The target is a PepSY domain-containing protein from an unclassified Cohnella, or possibly one domain of it: MLFEKLKLALMIVPIFFMAGCSAPEPVSQDYAALTNKQTNKTIALGMKEEEITDILGEPETKDDESLTDLALYNYGNGLTVGFREGKAIWLVLESAESGYATKIGELTVGKSLEQAKQAYAFEGSPGKGPFDFIHTFKLLVEDNKVIGQLLEAEGTPYYWIECYIDEDGIIYKLLITNHEMIEPPAD

The starting binder is a 65-residue minibinder: MKLRELQKLLISFDVDEAMEIFKILYHHYDKLSDINQDELSFIYNMLENYYGEEEFDKAEEKIKK

Modelled complex:
Amino acid sequence: MLFEKLKLALMIVPIFFMAGCSAPEPVSQDYAALTNKQTNKTIALGMKEEEITDILGEPETKDDESLTDLALYNYGNGLTVGFREGKAIWLVLESAESGYATKIGELTVGKSLEQAKQAYAFEGSPGKGPFDFIHTFKLLVEDNKVIGQLLEAEGTPYYWIECYIDEDGIIYKLLITNHEMIEPPAD
Amino acid sequence: MKLRELQKLLISFDVDEAMEIFKILYHHYDKLSDINQDELSFIYNMLENYYGEEEFDKAEEKIKK
Repeated sequence: MLFEKLKLALMIVPIFFMAGCSAPEPVSQDYAALTNKQTNKTIALGMKEEEITDILGEPETKDDESLTDLALYNYGNGLTVGFREGKAIWLVLESAESGYATKIGELTVGKSLEQAKQAYAFEGSPGKGPFDFIHTFKLLVEDNKVIGQLLEAEGTPYYWIECYIDEDGIIYKLLITNHEMIEPPAD
Repeated sequence: MKLRELQKLLISFDVDEAMEIFKILYHHYDKLSDINQDELSFIYNMLENYYGEEEFDKAEEKIKK
């Protein structure tokens, strides 16, 4: 009980101090970026297809089954990037083997939901109905910063991050997209 | 039909009707490709966002049986 409370406080405090003491404060795009620590390369939502190709090379396969007009490029080892109109809007990790993990919190397959909550400093939203295995973080963006999770308020832009969670709370799929995939189409 | 047009069609119904249509789409979920499964989950979330959580939850409860 006391030990558990102290453990939570220690986990929160280091995150706060690291953001303020050891590195520049994150910008909003950092929450929608994957980084490979071995190559020191980063990919993120909003990057053009050519920029992603310069970093990742050609995809192993392409998938044209998308109903949302995504051009899905599979780079192997569980890494997929989805492009719409030549711009990355969809990042997926289905394995830790690509070497890529989230820039914020170094999340990938095998990390826990609790680690994701710590990384984003939000509880997120548990899955519902037939998708109760998907825990979601909706991160509102304002002035190039993440300023909070949208509860019931309308607002764009935001990032939409899904953690697919097994029975032990372990991430087996991580998906990063934005409001363009979620919001109903305008007339 | 593009998914964007399907989304527009779904929100032209009331929430109960939209959820019945979603149930039909979900019937074959396990046989869909990975991308189509992901896209169906986004339709689910879009409907919740559009109709509001309270009305969406009420409609979903009606179709679970």

The target's site is a sheet bearing Trp90, Trp160 and Glu162, bordered by a loop from Glu65 to Leu70, a loop from Lys128 to Phe131, and the tail from Met181 onward. The binder lays its third helix across this sheet. All structures and binding outcomes here are computer predictions, not measurements. Each variant is compared with the reference, the best design so far.

How do Arg4Asn and Tyr44Trp rate as changes to predicted binding? The binder's Arg4 bonds to the target's Glu180 backbone and rests on Pro185, near the like-charged Arg84, while Tyr44 lies against the target's Lys128, Pro130 and Phe131. Neutral, most likely, so the reference stays. Asn4 only grazes Arg84, and Trp44 keeps Pro130 and Phe131, suggesting that either ring suits this loop.

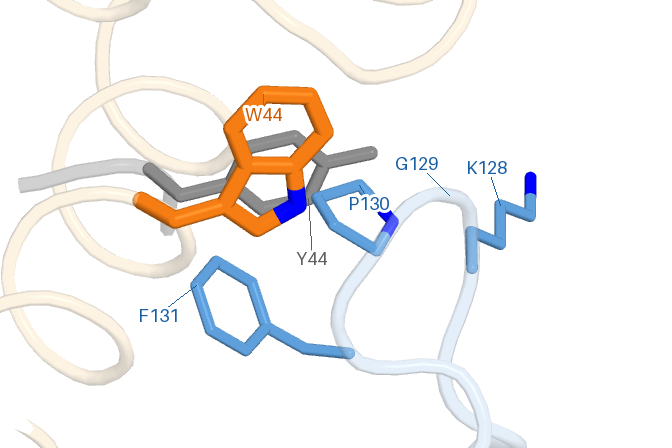
Tyr44Trp, with the old side chain gray, the new one orange, and the target's Lys128 to Phe131 blue. Throughout, dashed lines are the polar contacts of just the one model drawn; a bond that most other predictions lack is treated as absent in the text.

Is the variant with Asn49Gln and Glu60Asp an upgrade or a downgrade? The binder's Asn49 hydrogen-bonds to the target's Glu183, and Glu60 just brushes the target's Gly129 and Pro130. Neither; the prediction is a sideways move, and both are dropped. Gln49 bonds instead to the target's Lys138 and Glu152 backbone, perhaps an even trade, while Asp60 makes no lasting contact.

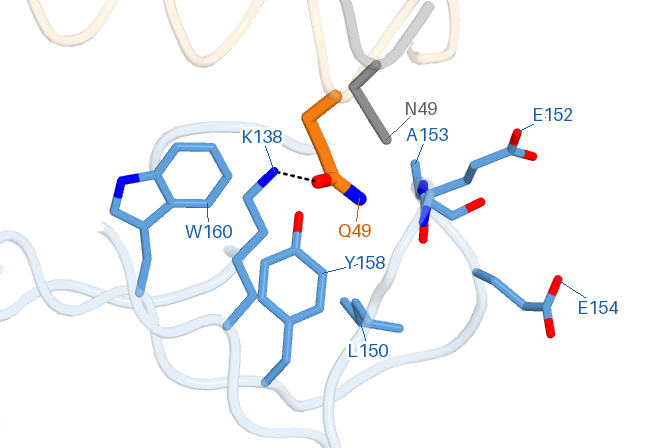
Asn49Gln among target residues including Lys138, Glu152 and Trp160.

Should Arg4Ile and Glu39Asp go into affinity maturation? Arg4 still meets the target's tail, while the binder's Glu39 hydrogen-bonds to the target's Ser66 and Thr68 and to the backbone of Leu67 and Thr68. No; predicted binding collapses, leaving no trustworthy pose. Aspartate may be too short for those bonds, although Ile4 could share the blame.

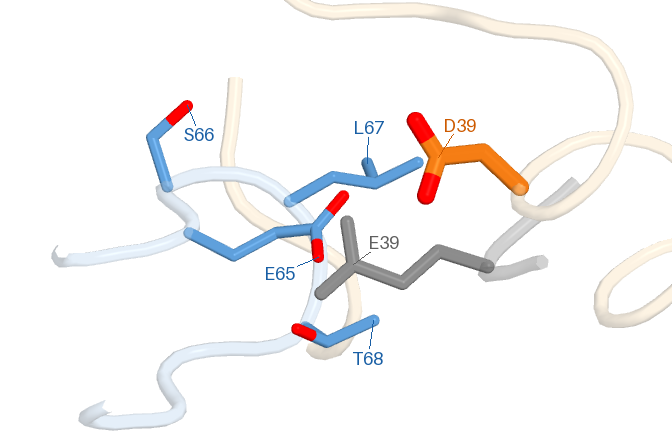
Glu39Asp beside the target's Glu65 to Thr68.

What affinity change is expected from Leu3Ala with Met46Gln? The binder's Leu3 touches the target's Leu67 and Thr68, with a backbone bond to Leu67, and Met46 sits on the target's Ile182 and Pro184. None to speak of, so neither is kept. Ala3 retains Thr68 and Gln46 meets Trp160 and Ile182, which may make up for the losses.

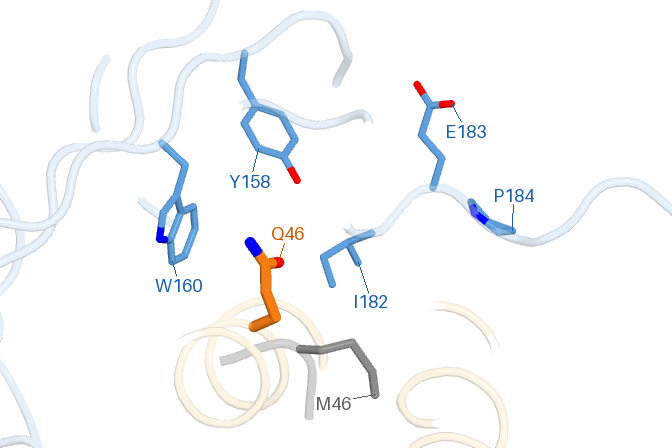
Met46Gln near the target's Trp160, Ile182 and Pro184.

Do Ile35Val and Glu60Ala sacrifice binding strength? The binder's Ile35 nestles against the target's Glu65, Ser66, Leu72 and Trp90, while Glu60 skims Gly129 and Pro130. No, predicted strength is preserved, and the reference stands. Val35 keeps only Leu72 and Ala60 has no steady partner, so a smaller greasy group seems enough at 35.

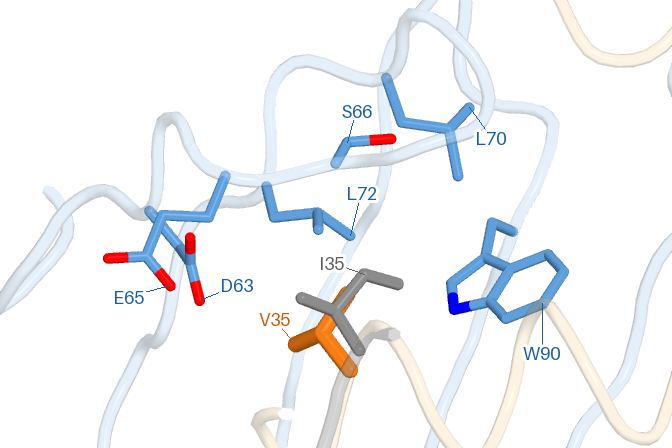
Ile35Val near the target's Glu65, Leu72 and Trp90.

How do Phe22Leu and Glu60Tyr rate? The binder's Phe22 leans on the target's Phe131, and Glu60 hardly reaches that loop. Strongly beneficial, by prediction, and this variant becomes the reference. Leu22 lets go of the target, but Tyr60 settles on Gly129 and Pro130. Aromatic rings pair well with proline, a plausible source of the gain, though neither mutation is tested alone.

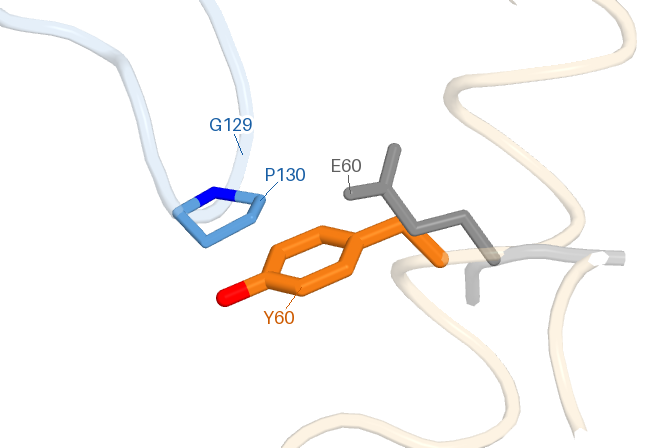
Glu60Tyr beside the target's Gly129 and Pro130.

Is Glu39Asp with Asp57Asn an upgrade or a downgrade? The binder's Glu39 holds the target's Ser66 to Thr68 and also touches Trp90, while Asp57 rests against the target's Lys128. A steep predicted downgrade, and both are discarded. No reliable pose emerges. Glu39Asp has now accompanied two collapses, which points to its shorter reach, though losing a negative charge near Lys128 may contribute.

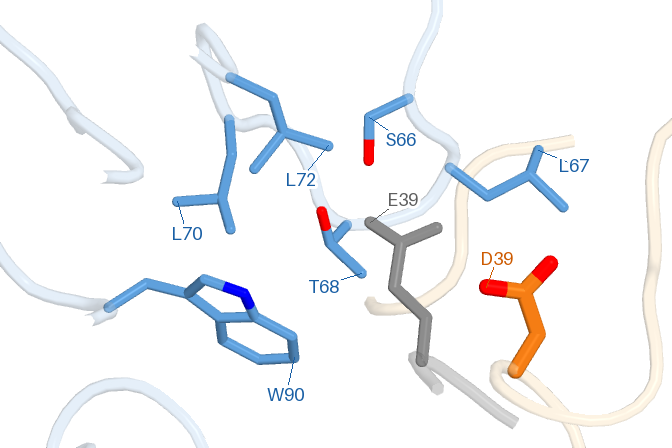
Glu39Asp near the target's Ser66, Leu67, Thr68 and Trp90.

Should Ile35Glu and Tyr44Asp go forward? In this reference, the binder's Ile35 contacts the target's Asp63 and Leu72, and Tyr44 covers Pro130 and Phe131. No; they seem to undermine predicted binding severely. The binder finds no dependable placement. Both mutations put charge against nonpolar surface, and Glu35 could also repel Asp63, so either might be responsible.

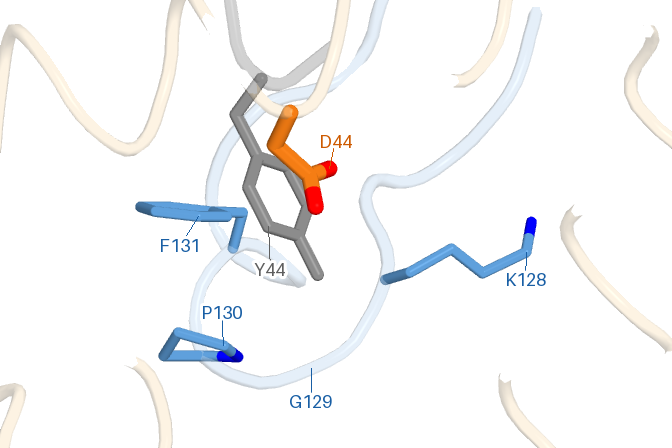
Tyr44Asp beside the target's Lys128 to Phe131.

What affinity change is expected from Ser41His? The binder's Ser41 touches the target's Phe131 and hydrogen-bonds to Tyr164. An increase, giving a new reference. The pose shifts, and His41 presses on the target's Phe131 and Ile134 while bonding to Glu162. A ring that both fills space and donates a hydrogen bond probably suits this partly greasy, partly acidic spot.

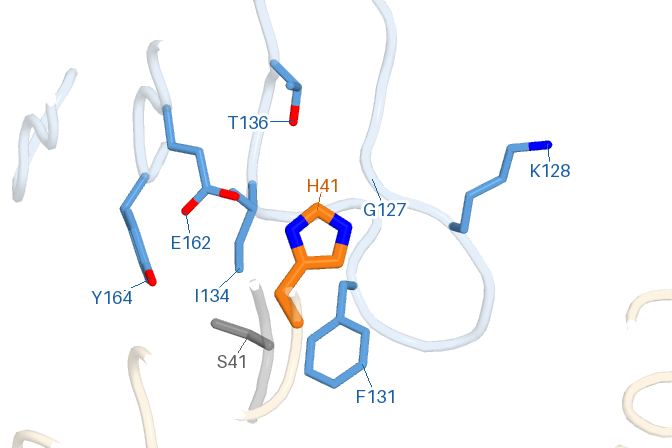
Ser41His among target residues including Phe131, Ile134, Glu162 and Tyr164.

Does Glu39Arg sacrifice binding strength? The binder's Glu39 still grips the target's Ser66 to Thr68 through side-chain and backbone bonds. Yes, predicted strength falls sharply, so glutamate stays. No credible pose remains. The loop's hydroxyls and backbone amides probably want a hydrogen-bond acceptor, and arginine offers a bulky, positive donor.

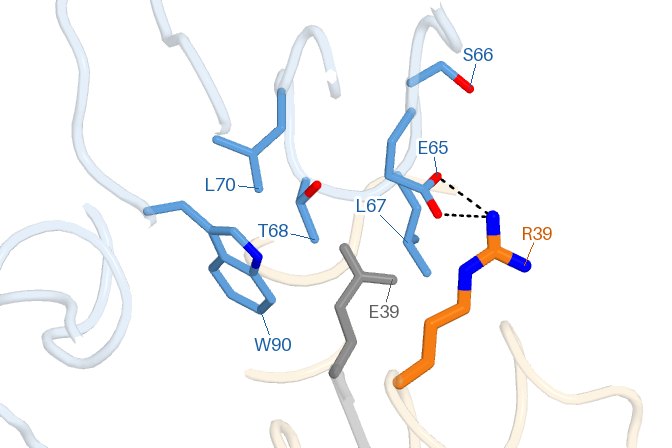
Glu39Arg beside the target's Glu65 to Thr68, Leu70 and Trp90.

How do Leu3Gln and Asn36His rate? The binder's Leu3 now rests on the target's Thr68 and Pro184, while Asn36 bonds to the target's Glu65 backbone and touches Leu67. Beneficial, the prediction says, and both enter the reference. Gln3 only skims Thr68 and Asp69, His36 repeats the asparagine's contacts, and the binder's Arg4 changes partners. None of this clearly explains the gain.

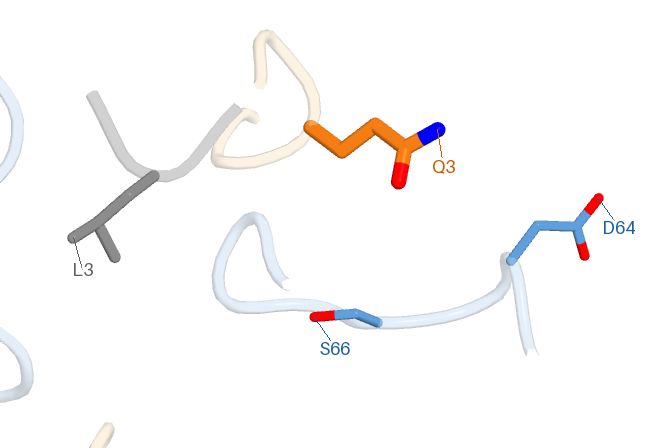
Leu3Gln with the target's Asp64 and Ser66, the old binder superimposed on the new pose.

Is Gln3Met with Ile35Trp an upgrade or a downgrade? The binder's Gln3 makes little contact with Thr68 and Asp69, and Ile35 lies on the target's Asp63 and Leu72. A large predicted downgrade, so the reference holds. Yet Met3 meets the target's Leu67, Thr68 and Pro185, and Trp35 keeps both neighbors while adding a bond to Asp63. The contacts leave the drop unexplained, though tryptophan may be too bulky here.

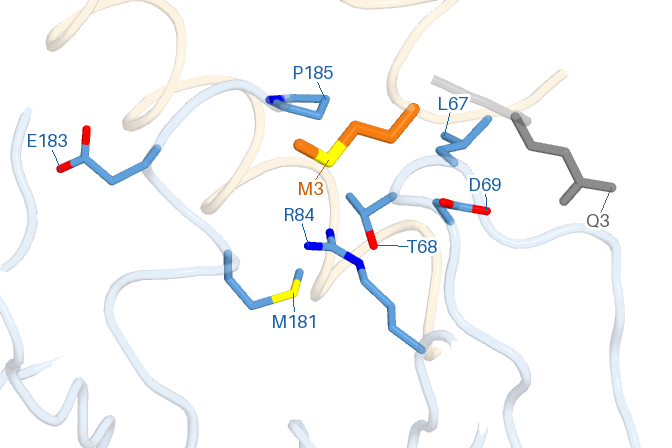
Gln3Met near the target's Leu67, Thr68 and Pro185, the old binder superimposed on the new pose.

Should Gln3Phe and Lys23Met go into affinity maturation? The binder's Gln3 remains at the fringe of Thr68 and Asp69, and Lys23 has no steady target partner. Yes; they seem to boost predicted binding, and the reference takes both. Phe3 spans the target's Leu67, Thr68, Met181 and Pro184, with a backbone bond to Asp69, while Met23 reaches Pro130. Either may help by covering nonpolar surface.

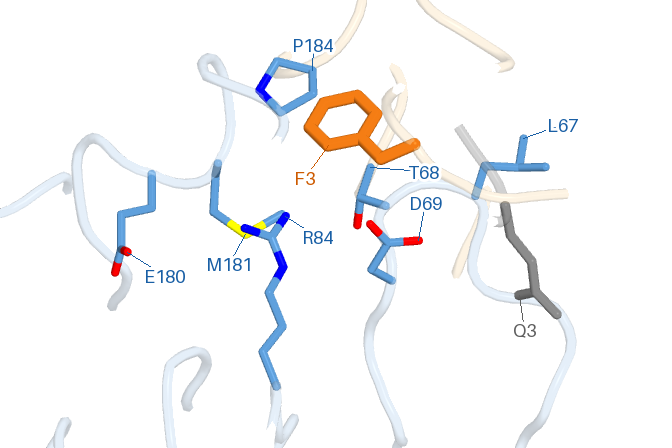
Gln3Phe near the target's Leu67, Thr68, Met181 and Pro184, the old binder superimposed on the new pose.

What affinity change is expected from Leu6Ala with Glu39Pro? The binder's Leu6 touches the target's Leu67, and Glu39 bonds to the same loop. A large decrease, and neither is kept. Ala6 loses its contact, while Pro39 lies against Glu65 and Thr68 without hydrogen bonds. Losing those bonds is a likely cause, and proline may also distort the helix.

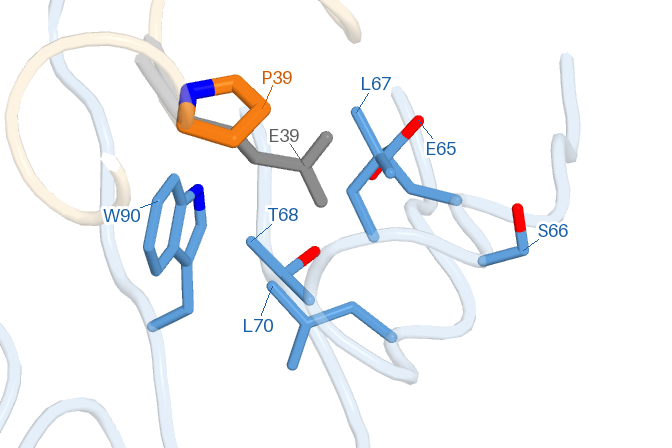
Glu39Pro beside the target's Glu65 to Thr68.

Does Met46Gln by itself sacrifice binding strength? The binder's Met46 rests on the target's Ile182 and Pro184. Yes, much predicted strength is lost, so methionine stays. Gln46 keeps Ile182 and bonds to its backbone, but gives up Pro184. The same mutation is neutral alongside Leu3Ala in the starting design, so its cost appears to depend on context, perhaps on having Phe3 at Pro184 too.

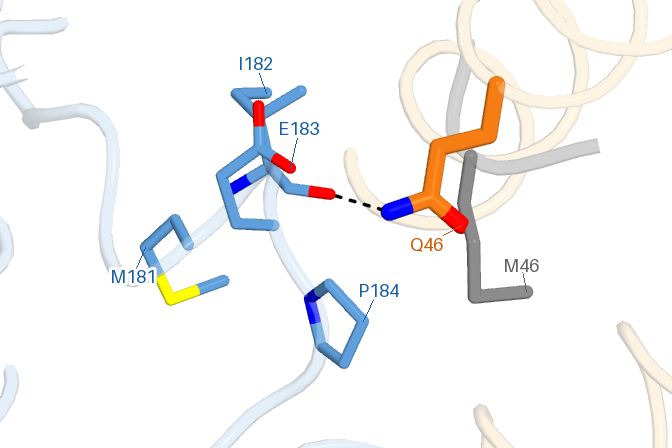
Met46Gln beside the target's Met181 to Pro184.

How does Gln37Arg rate? The binder's Gln37 just grazes the target's Tyr164. Neutral for predicted binding, most likely, and the reference is unchanged. Arg37 makes no lasting target contact, so this position probably lies outside the working interface.

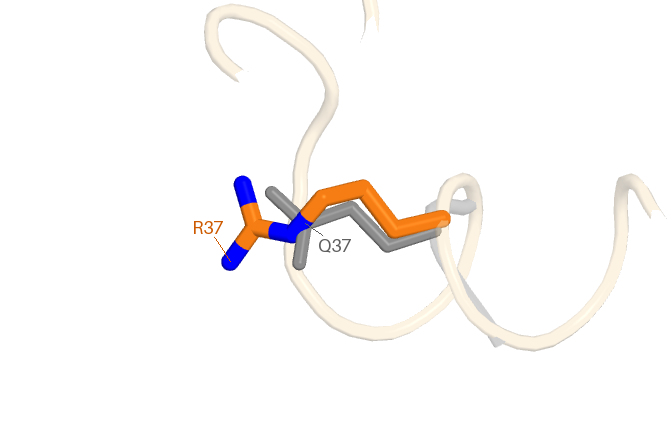
Gln37Arg, with no target residue near enough to draw.

The best design, predicted to bind far better than the start, carries Leu3Phe, Phe22Leu, Lys23Met, Asn36His, Ser41His and Glu60Tyr: MKFRELQKLLISFDVDEAMEILMILYHHYDKLSDIHQDELHFIYNMLENYYGEEEFDKAYEKIKK

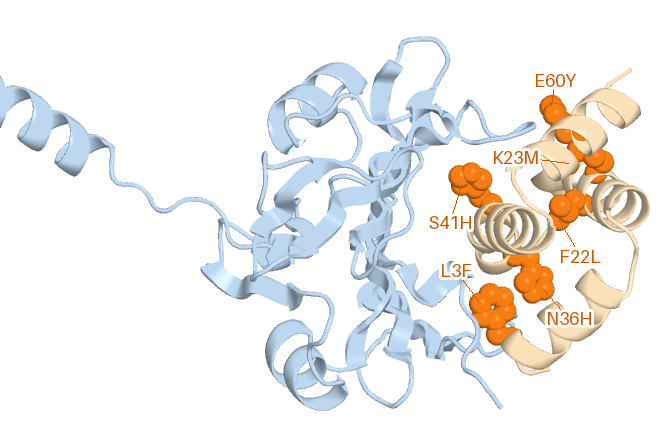
The final complex, with the target pale blue, the binder pale orange, and side chains that differ from the start as orange spheres.

So what does this target want? The predictions favor glutamate at binder position 39, bonded to the target's Ser66 to Thr68, and histidine at 41, between Phe131, Ile134 and Glu162. They favor rings at 44 and 60 and methionine at 23 around the target's Pro130, plus Phe3 and Met46 against its tail, although the evidence for 3, 23, 44 and 60 comes from paired mutations. Position 35 seems to suit a modest hydrophobic side chain. The binder's Phe42 covers the sheet, and its acids at 48, 53 and 57 pair with the target's Lys128, but none is tested alone.

The predictions argue against replacing Glu39, since every variant that does so fares much worse, and against glutamine at 46 in the final design. More tentatively, they disfavor acids at 35 and 44 and tryptophan at 35.